# Redesigning a minibinder for a Digenea peroxiredoxin

The target is a thioredoxin-dependent peroxiredoxin from Digenea.

Target sequence: MLRSILSTAPNFTGECVHNGTKTTVESAYFTGKYTIILFYPSNFVQCTAEELLALDQSLSEFERLNCTLLAITPDSIESQIAWYRAPLESNGLGGGVRFPLLSDKSFSVCRAYGVLREDKGVPLRSLFILDPLQKIRVVLSMDIGIMYDISEILRIIKYLTDLDNRASQNAAKQV

Starting binder: LLELLRRLDPSFRSPRRARDGEARPAEVEVDPAFSPEEILRILRMVRRAMGGPVIVTVNGEELELND

All structures and binding outcomes here are computational predictions, not measurements.

## Step 1: V30A/D31F/E38L

Each step mutates the template, meaning the best design so far. In the starting binder, V30 rests on target V138, D31 makes a backbone hydrogen bond and a salt bridge with target R137, and E38 pairs with target R155 while touching Y159. Any predicted binding penalty from V30A/D31F/E38L?

Yes, a large one, and no reliable bound structure emerges. Trading away both salt bridges is a plausible cause, though the mutations cannot be judged separately.

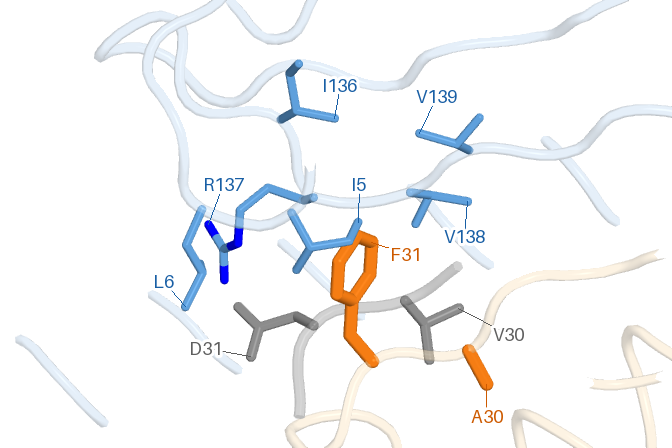
D31F and V30A overlaid on the template's pose near target R137 and V138, with old side chains gray, new ones orange and target residues blue. In every panel, a dashed line is a polar contact in that particular model; the discussion ignores those that don't recur across predictions.

## Step 2: V28M/D31M

Binder V28 sits against target L140, and D31 holds target R137. Does V28M/D31M do anything to predicted binding at all?

Yes, it weakens it sharply, leaving the binder's placement uncertain. Methionine cannot replace aspartate's charge, and may be too long for position 28.

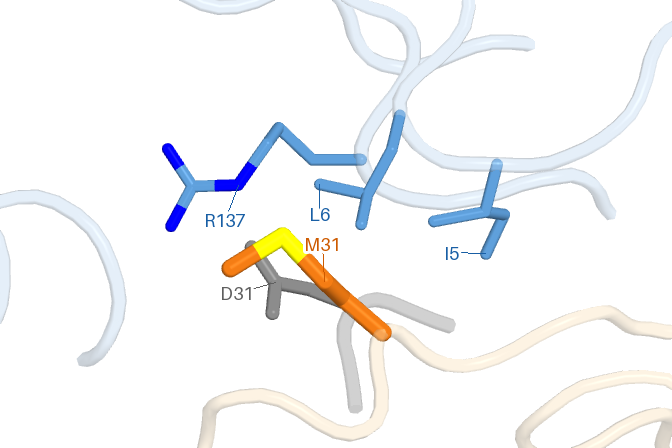
D31M beside target I5, L6 and R137.

## Step 3: R41K/M50F

On the binder's second helix, R41 lies against the like-charged target R155, and M50 touches target M142 and I144. What does R41K/M50F do to predicted affinity?

It reduces it greatly. There is no dependable complex to inspect, but a rigid phenyl ring may fit poorly where flexible methionine sat.

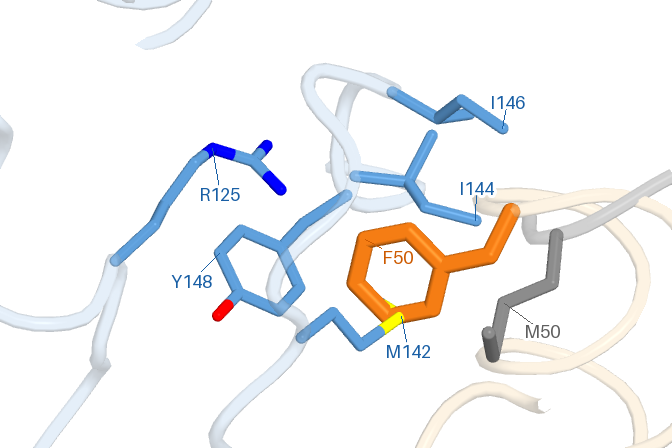
M50F overlaid on the template's pose near target M142, I144 and I146.

## Step 4: R24K/R41M

Binder R24 reaches from a loop to target L124 and D143, while R41 neighbors target R155. Is there a predicted cost to R24K/R41M?

Yes, a heavy one, with no convincing docked arrangement. Removing a like-charge pairing sounds helpful, but either arginine may supply something its replacement lacks. The starting design remains the template.

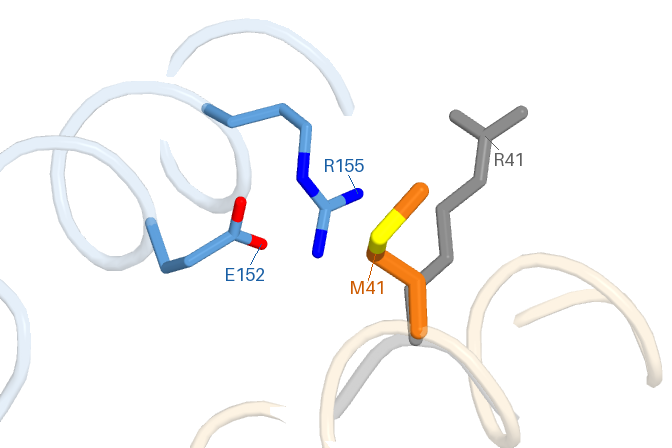
R41M beside target E152 and R155.

## Step 5: E27D/M50H

Binder E27, in the first strand, bonds backbone to backbone with target S141, and M50 leans on target M142 and I144. Does E27D/M50H change modelled binding?

Yes, it strengthens it, and this becomes the template. D27 keeps the backbone bond. H50 still touches target M142 and adds a hydrogen bond to the I144 backbone. Nearby, binder A49 gains a backbone bond with target I146, while binder M45 and V46 meet target I156 and L140, respectively. Histidine's polar ring may help seat the helix, though D27 could contribute.

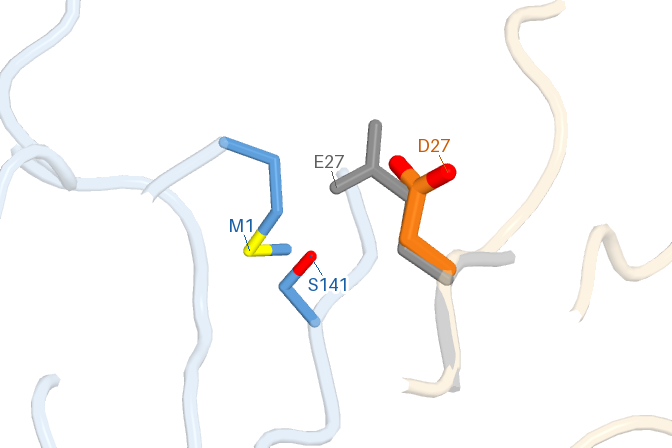
E27D beside target M1 and S141.

## Step 6: D27E/V30I/F34L

Binder D27 pairs with target S141, V30 touches target V138, and F34 nestles among target V138, Y159, L160 and L163. Where does D27E/V30I/F34L leave predicted affinity?

About where it was, so the template stays. E27 retains the backbone bond, I30 only grazes the target, and L34 keeps target Y159 and L160. New packing of binder D31 against target L6 and R137 may offset the losses.

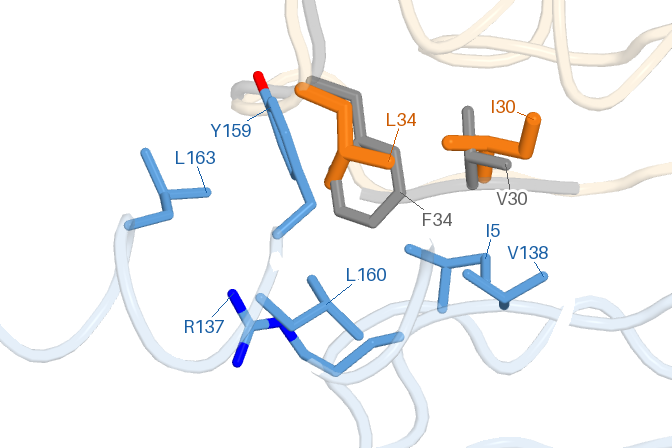
F34L and V30I near target V138, Y159, L160 and L163.

## Step 7: A33S/H50L

Binder A33 brushes target Y159 and L163, while H50 touches target M142 and bonds to I144. Any computed penalty from A33S/H50L?

Yes, a penalty. S33 stays peripheral, and L50 lies against target M142 and I146, but its side chain cannot hydrogen-bond. Binder V46 loses target L140, and binder M45 shifts its contacts. The missing bond probably matters, and a new salt bridge from binder R48 to target D149 does not rescue the design.

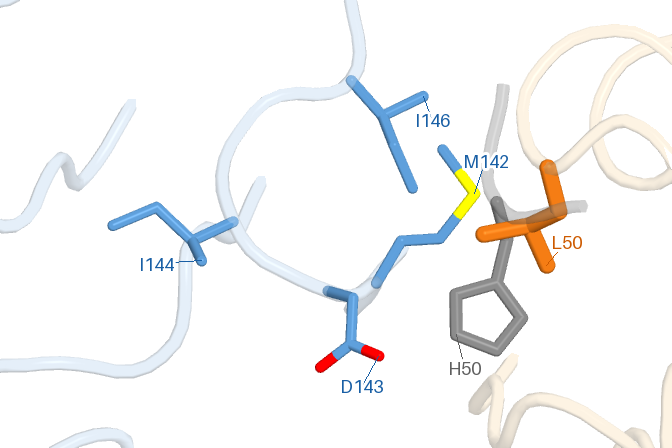
H50L near target M142, I144 and I146.

## Step 8: R24A/F34V/S35K

Binder R24 touches target D143, F34 covers the hydrophobic patch around target Y159, and the S35 backbone bonds to that tyrosine. Does R24A/F34V/S35K affect predicted binding?

Yes, it weakens it. K35 preserves the bond, but A24 makes no lasting contact and V34 reaches only target Y159. Shortening two interface side chains likely leaves too little packing.

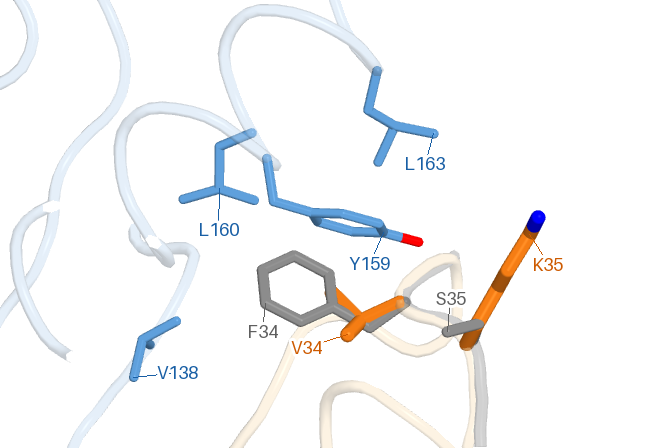
F34V and S35K near target V138, Y159, L160 and L163.

## Step 9: F12L/D27R/F34L

Binder F12 has no stable target contact, D27 pairs with target S141, and F34 occupies the patch around target Y159. A basic question: what does F12L/D27R/F34L do to expected affinity?

It raises it, and all three mutations enter the template. L12 stays off the interface, R27 keeps the backbone bond, and L34 touches only target Y159. Binder A26, E29 and D31 gain packing on target M142, V139 and L6, respectively. The strand may sit more snugly, but no single mutation can take the credit.

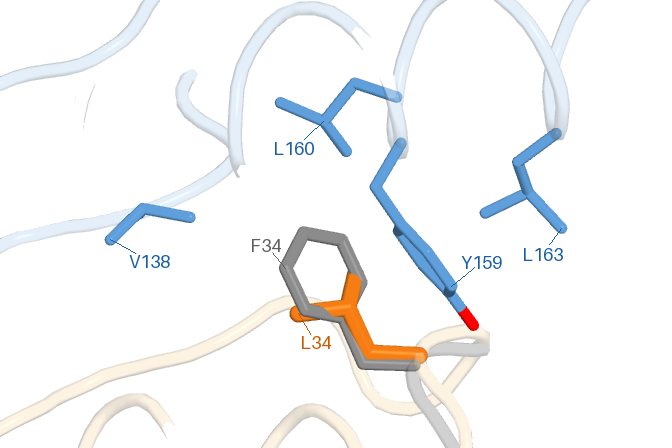
F34L near target V138, Y159, L160 and L163.

## Step 10: D31W/E38V/A49F

Binder D31 and E38 form salt bridges with target R137 and R155. Binder A49 tucks against target M142, I146 and Y148. Does D31W/E38V/A49F carry a predicted penalty?

Yes, a severe one, with no trustworthy complex. Both charges disappear, and phenylalanine may overcrowd alanine's niche.

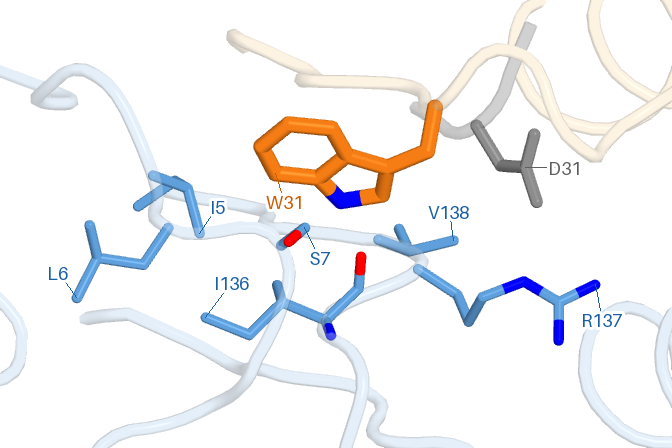
D31W near target I5, L6 and R137.

## Step 11: V28L/E29K/L34V

Binder V28 touches target L140 and L34 touches target Y159. Binder E29 forms a salt bridge with target R3 and lies along I5 and V139. Does V28L/E29K/L34V matter for modelled binding?

Yes, it weakens it drastically, and the binder has no clear placement. Putting lysine beside target R3 turns attraction into likely repulsion, though the other mutations may also hurt.

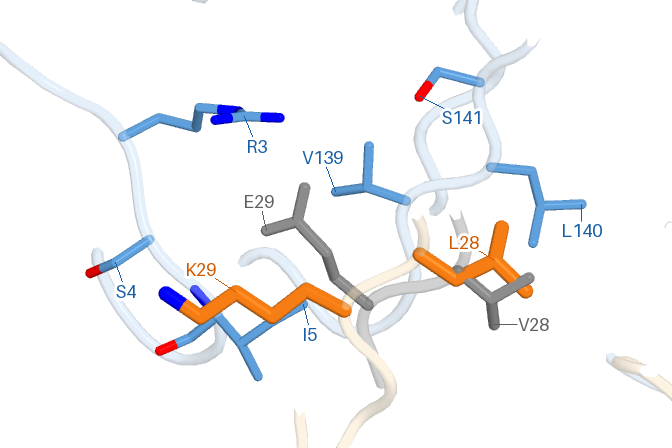
E29K and V28L overlaid on the template's pose near target R3, V139 and L140.

## Step 12: E29Q/V46A

Binder E29 pairs with target R3 through its charge and with V139 through its backbone. Binder V46 rests on target L140. What happens to predicted affinity with E29Q/V46A?

Very little, and the template is unchanged. Q29 loses the salt bridge but keeps the backbone bond and contact with target I5, while A46 only skims target L140 and M142. That salt bridge therefore seems dispensable here.

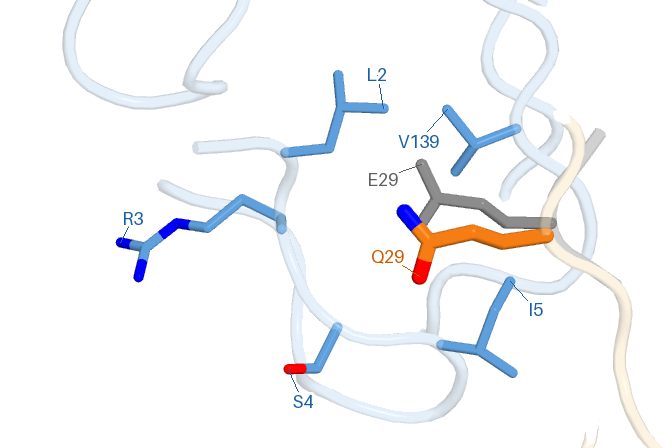
E29Q near target R3, I5 and V139.

## Step 13: A26V/R27H

Binder A26 touches target M142, and R27 bonds to the target's S141 backbone. Any expected binding cost from A26V/R27H?

Yes, there is a cost. Both contacts survive, but binder V30 loses target V138, and binder H50 loses its bond to target I144. A changed fit at the strand may disturb the wider interface.

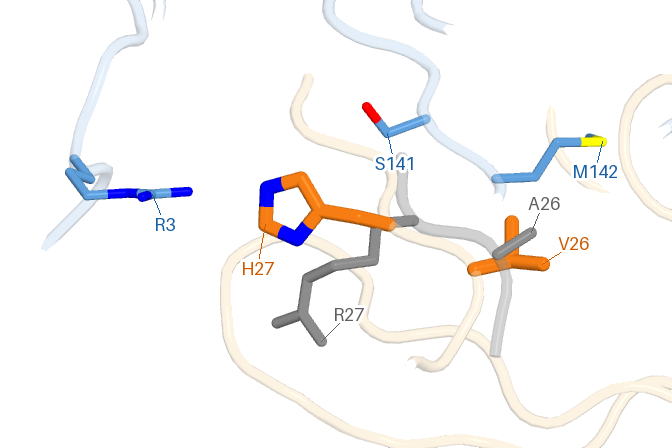
R27H and A26V near target R3, S141 and M142.

## Step 14: R24N/R27Y/M45K

Binder R24 touches target D143, R27 pairs with target S141, and M45 lies on target E152 and I153. Does R24N/R27Y/M45K move predicted binding at all?

Yes, it weakens it. Y27 adds packing on target S141, but N24 hardly reaches target D143, and K45 loses target I153. The salt bridge from binder E29 to target R3 also goes. A charged lysine may suit this partly hydrophobic site less well than methionine.

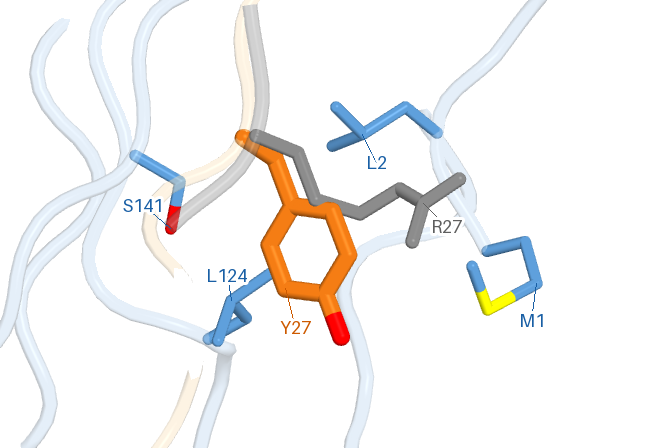
R27Y near target M1, L2, L124 and S141.

## Step 15: D31P/L34E/R41E

Binder D31 grips target R137, L34 touches target Y159, and R41 now has a salt bridge with target E152. What does D31P/L34E/R41E do to computed affinity?

It reduces it steeply, leaving no credible bound model. Each mutation is suspect: proline lacks a backbone hydrogen-bond donor, E34 brings charge to a hydrophobic patch, and E41 could repel target E152.

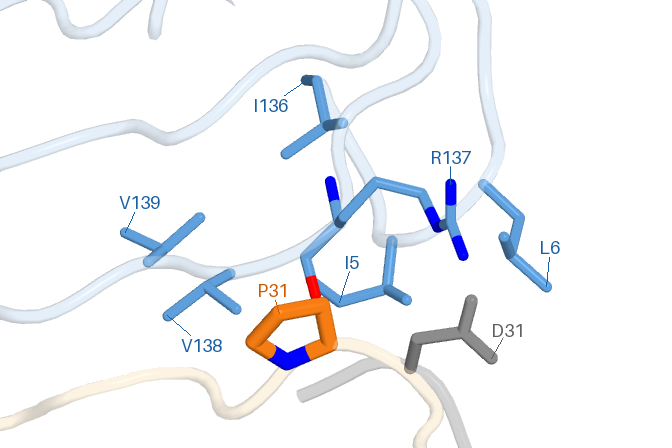
D31P overlaid on the template's pose near target L6, R137 and V138.

## Step 16: L1M/L4R

Binder L1 and L4 sit at the N-terminal end, with no persistent target contact. Any predicted penalty from L1M/L4R?

None; it's a bonus, and both join the template. Neither new residue steadily touches the target, so the contacts do not explain the gain.

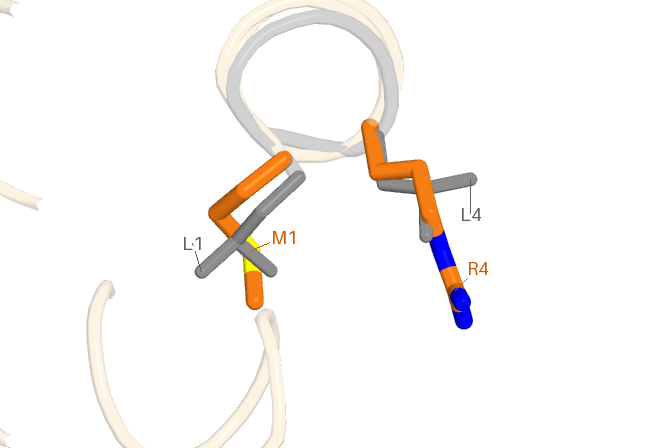
L1M and L4R, with no target residue close enough to draw.

## Step 17: E29D/R48L

Binder E29 engages target R3, I5 and V139, while R48 lightly brushes target I146 and E152. Does E29D/R48L do anything to modelled binding?

Yes, it weakens it greatly, and the binding geometry becomes uncertain. Since glutamine is tolerated at position 29, length may matter more than negative charge, although R48L could equally be responsible.

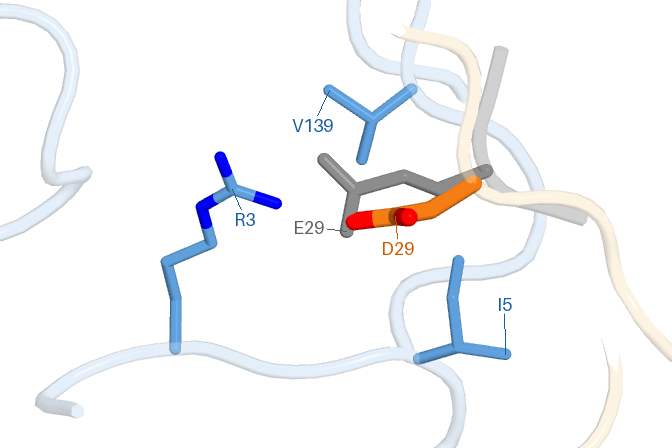
E29D overlaid on the template's pose near target R3, I5 and V139.

## Step 18: V28M/V46E

Binder V28 and V46 both press on target L140, from strand and helix. How does predicted affinity respond to V28M/V46E?

It falls a long way, with no reliable complex. Burying glutamate beside leucine is probably costly, and methionine may crowd the same spot.

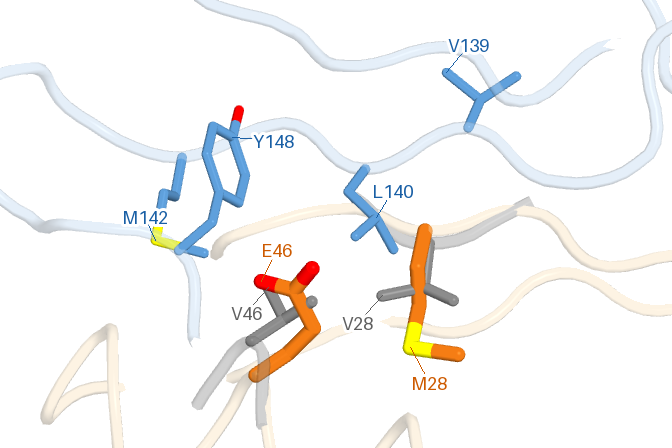
V46E and V28M near target L140, M142 and Y148.

## The resulting design

The best design comes from step 16. It carries L1M/L4R/F12L/E27R/F34L/M50H and is predicted to bind far better than the start, with a confidently modelled interface.

Final binder: MLERLRRLDPSLRSPRRARDGEARPARVEVDPALSPEEILRILRMVRRAHGGPVIVTVNGEELELND

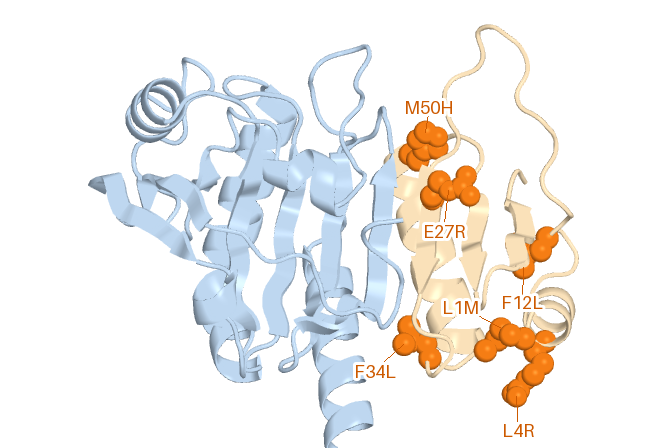
The final complex, with the target pale blue, the binder pale orange and side chains that differ from the start as orange spheres.

## What this target wants

The predictions favor a binder whose backbone at positions 27, 29 and 31 pairs with target S141, V139 and R137. Position 27 keeps its bond with every side chain tried, and is arginine in the best design. Position 29 accepts glutamate or glutamine. Valine at 28 and aspartate at 31 look worth preserving, since every design replacing either fares far worse.

Along the binder's second helix, they favor E38 and R41 opposite target R155 and E152, with hydrophobic I42, M45 and V46 against target I156, I153 and L140. A small A49 and a hydrogen-bonding H50 meet the target loop at I146 and I144. In the binder's loops, R24 pairs with target D143, and leucine or phenylalanine at 34 covers target Y159.

The predictions disfavor removing the charges at binder positions 31 and 38, placing charge at 34, 45 or 46, using lysine or aspartate at 29, and putting phenylalanine at 49 or 50. Because every step combines mutations, these preferences remain inferences about the individual positions.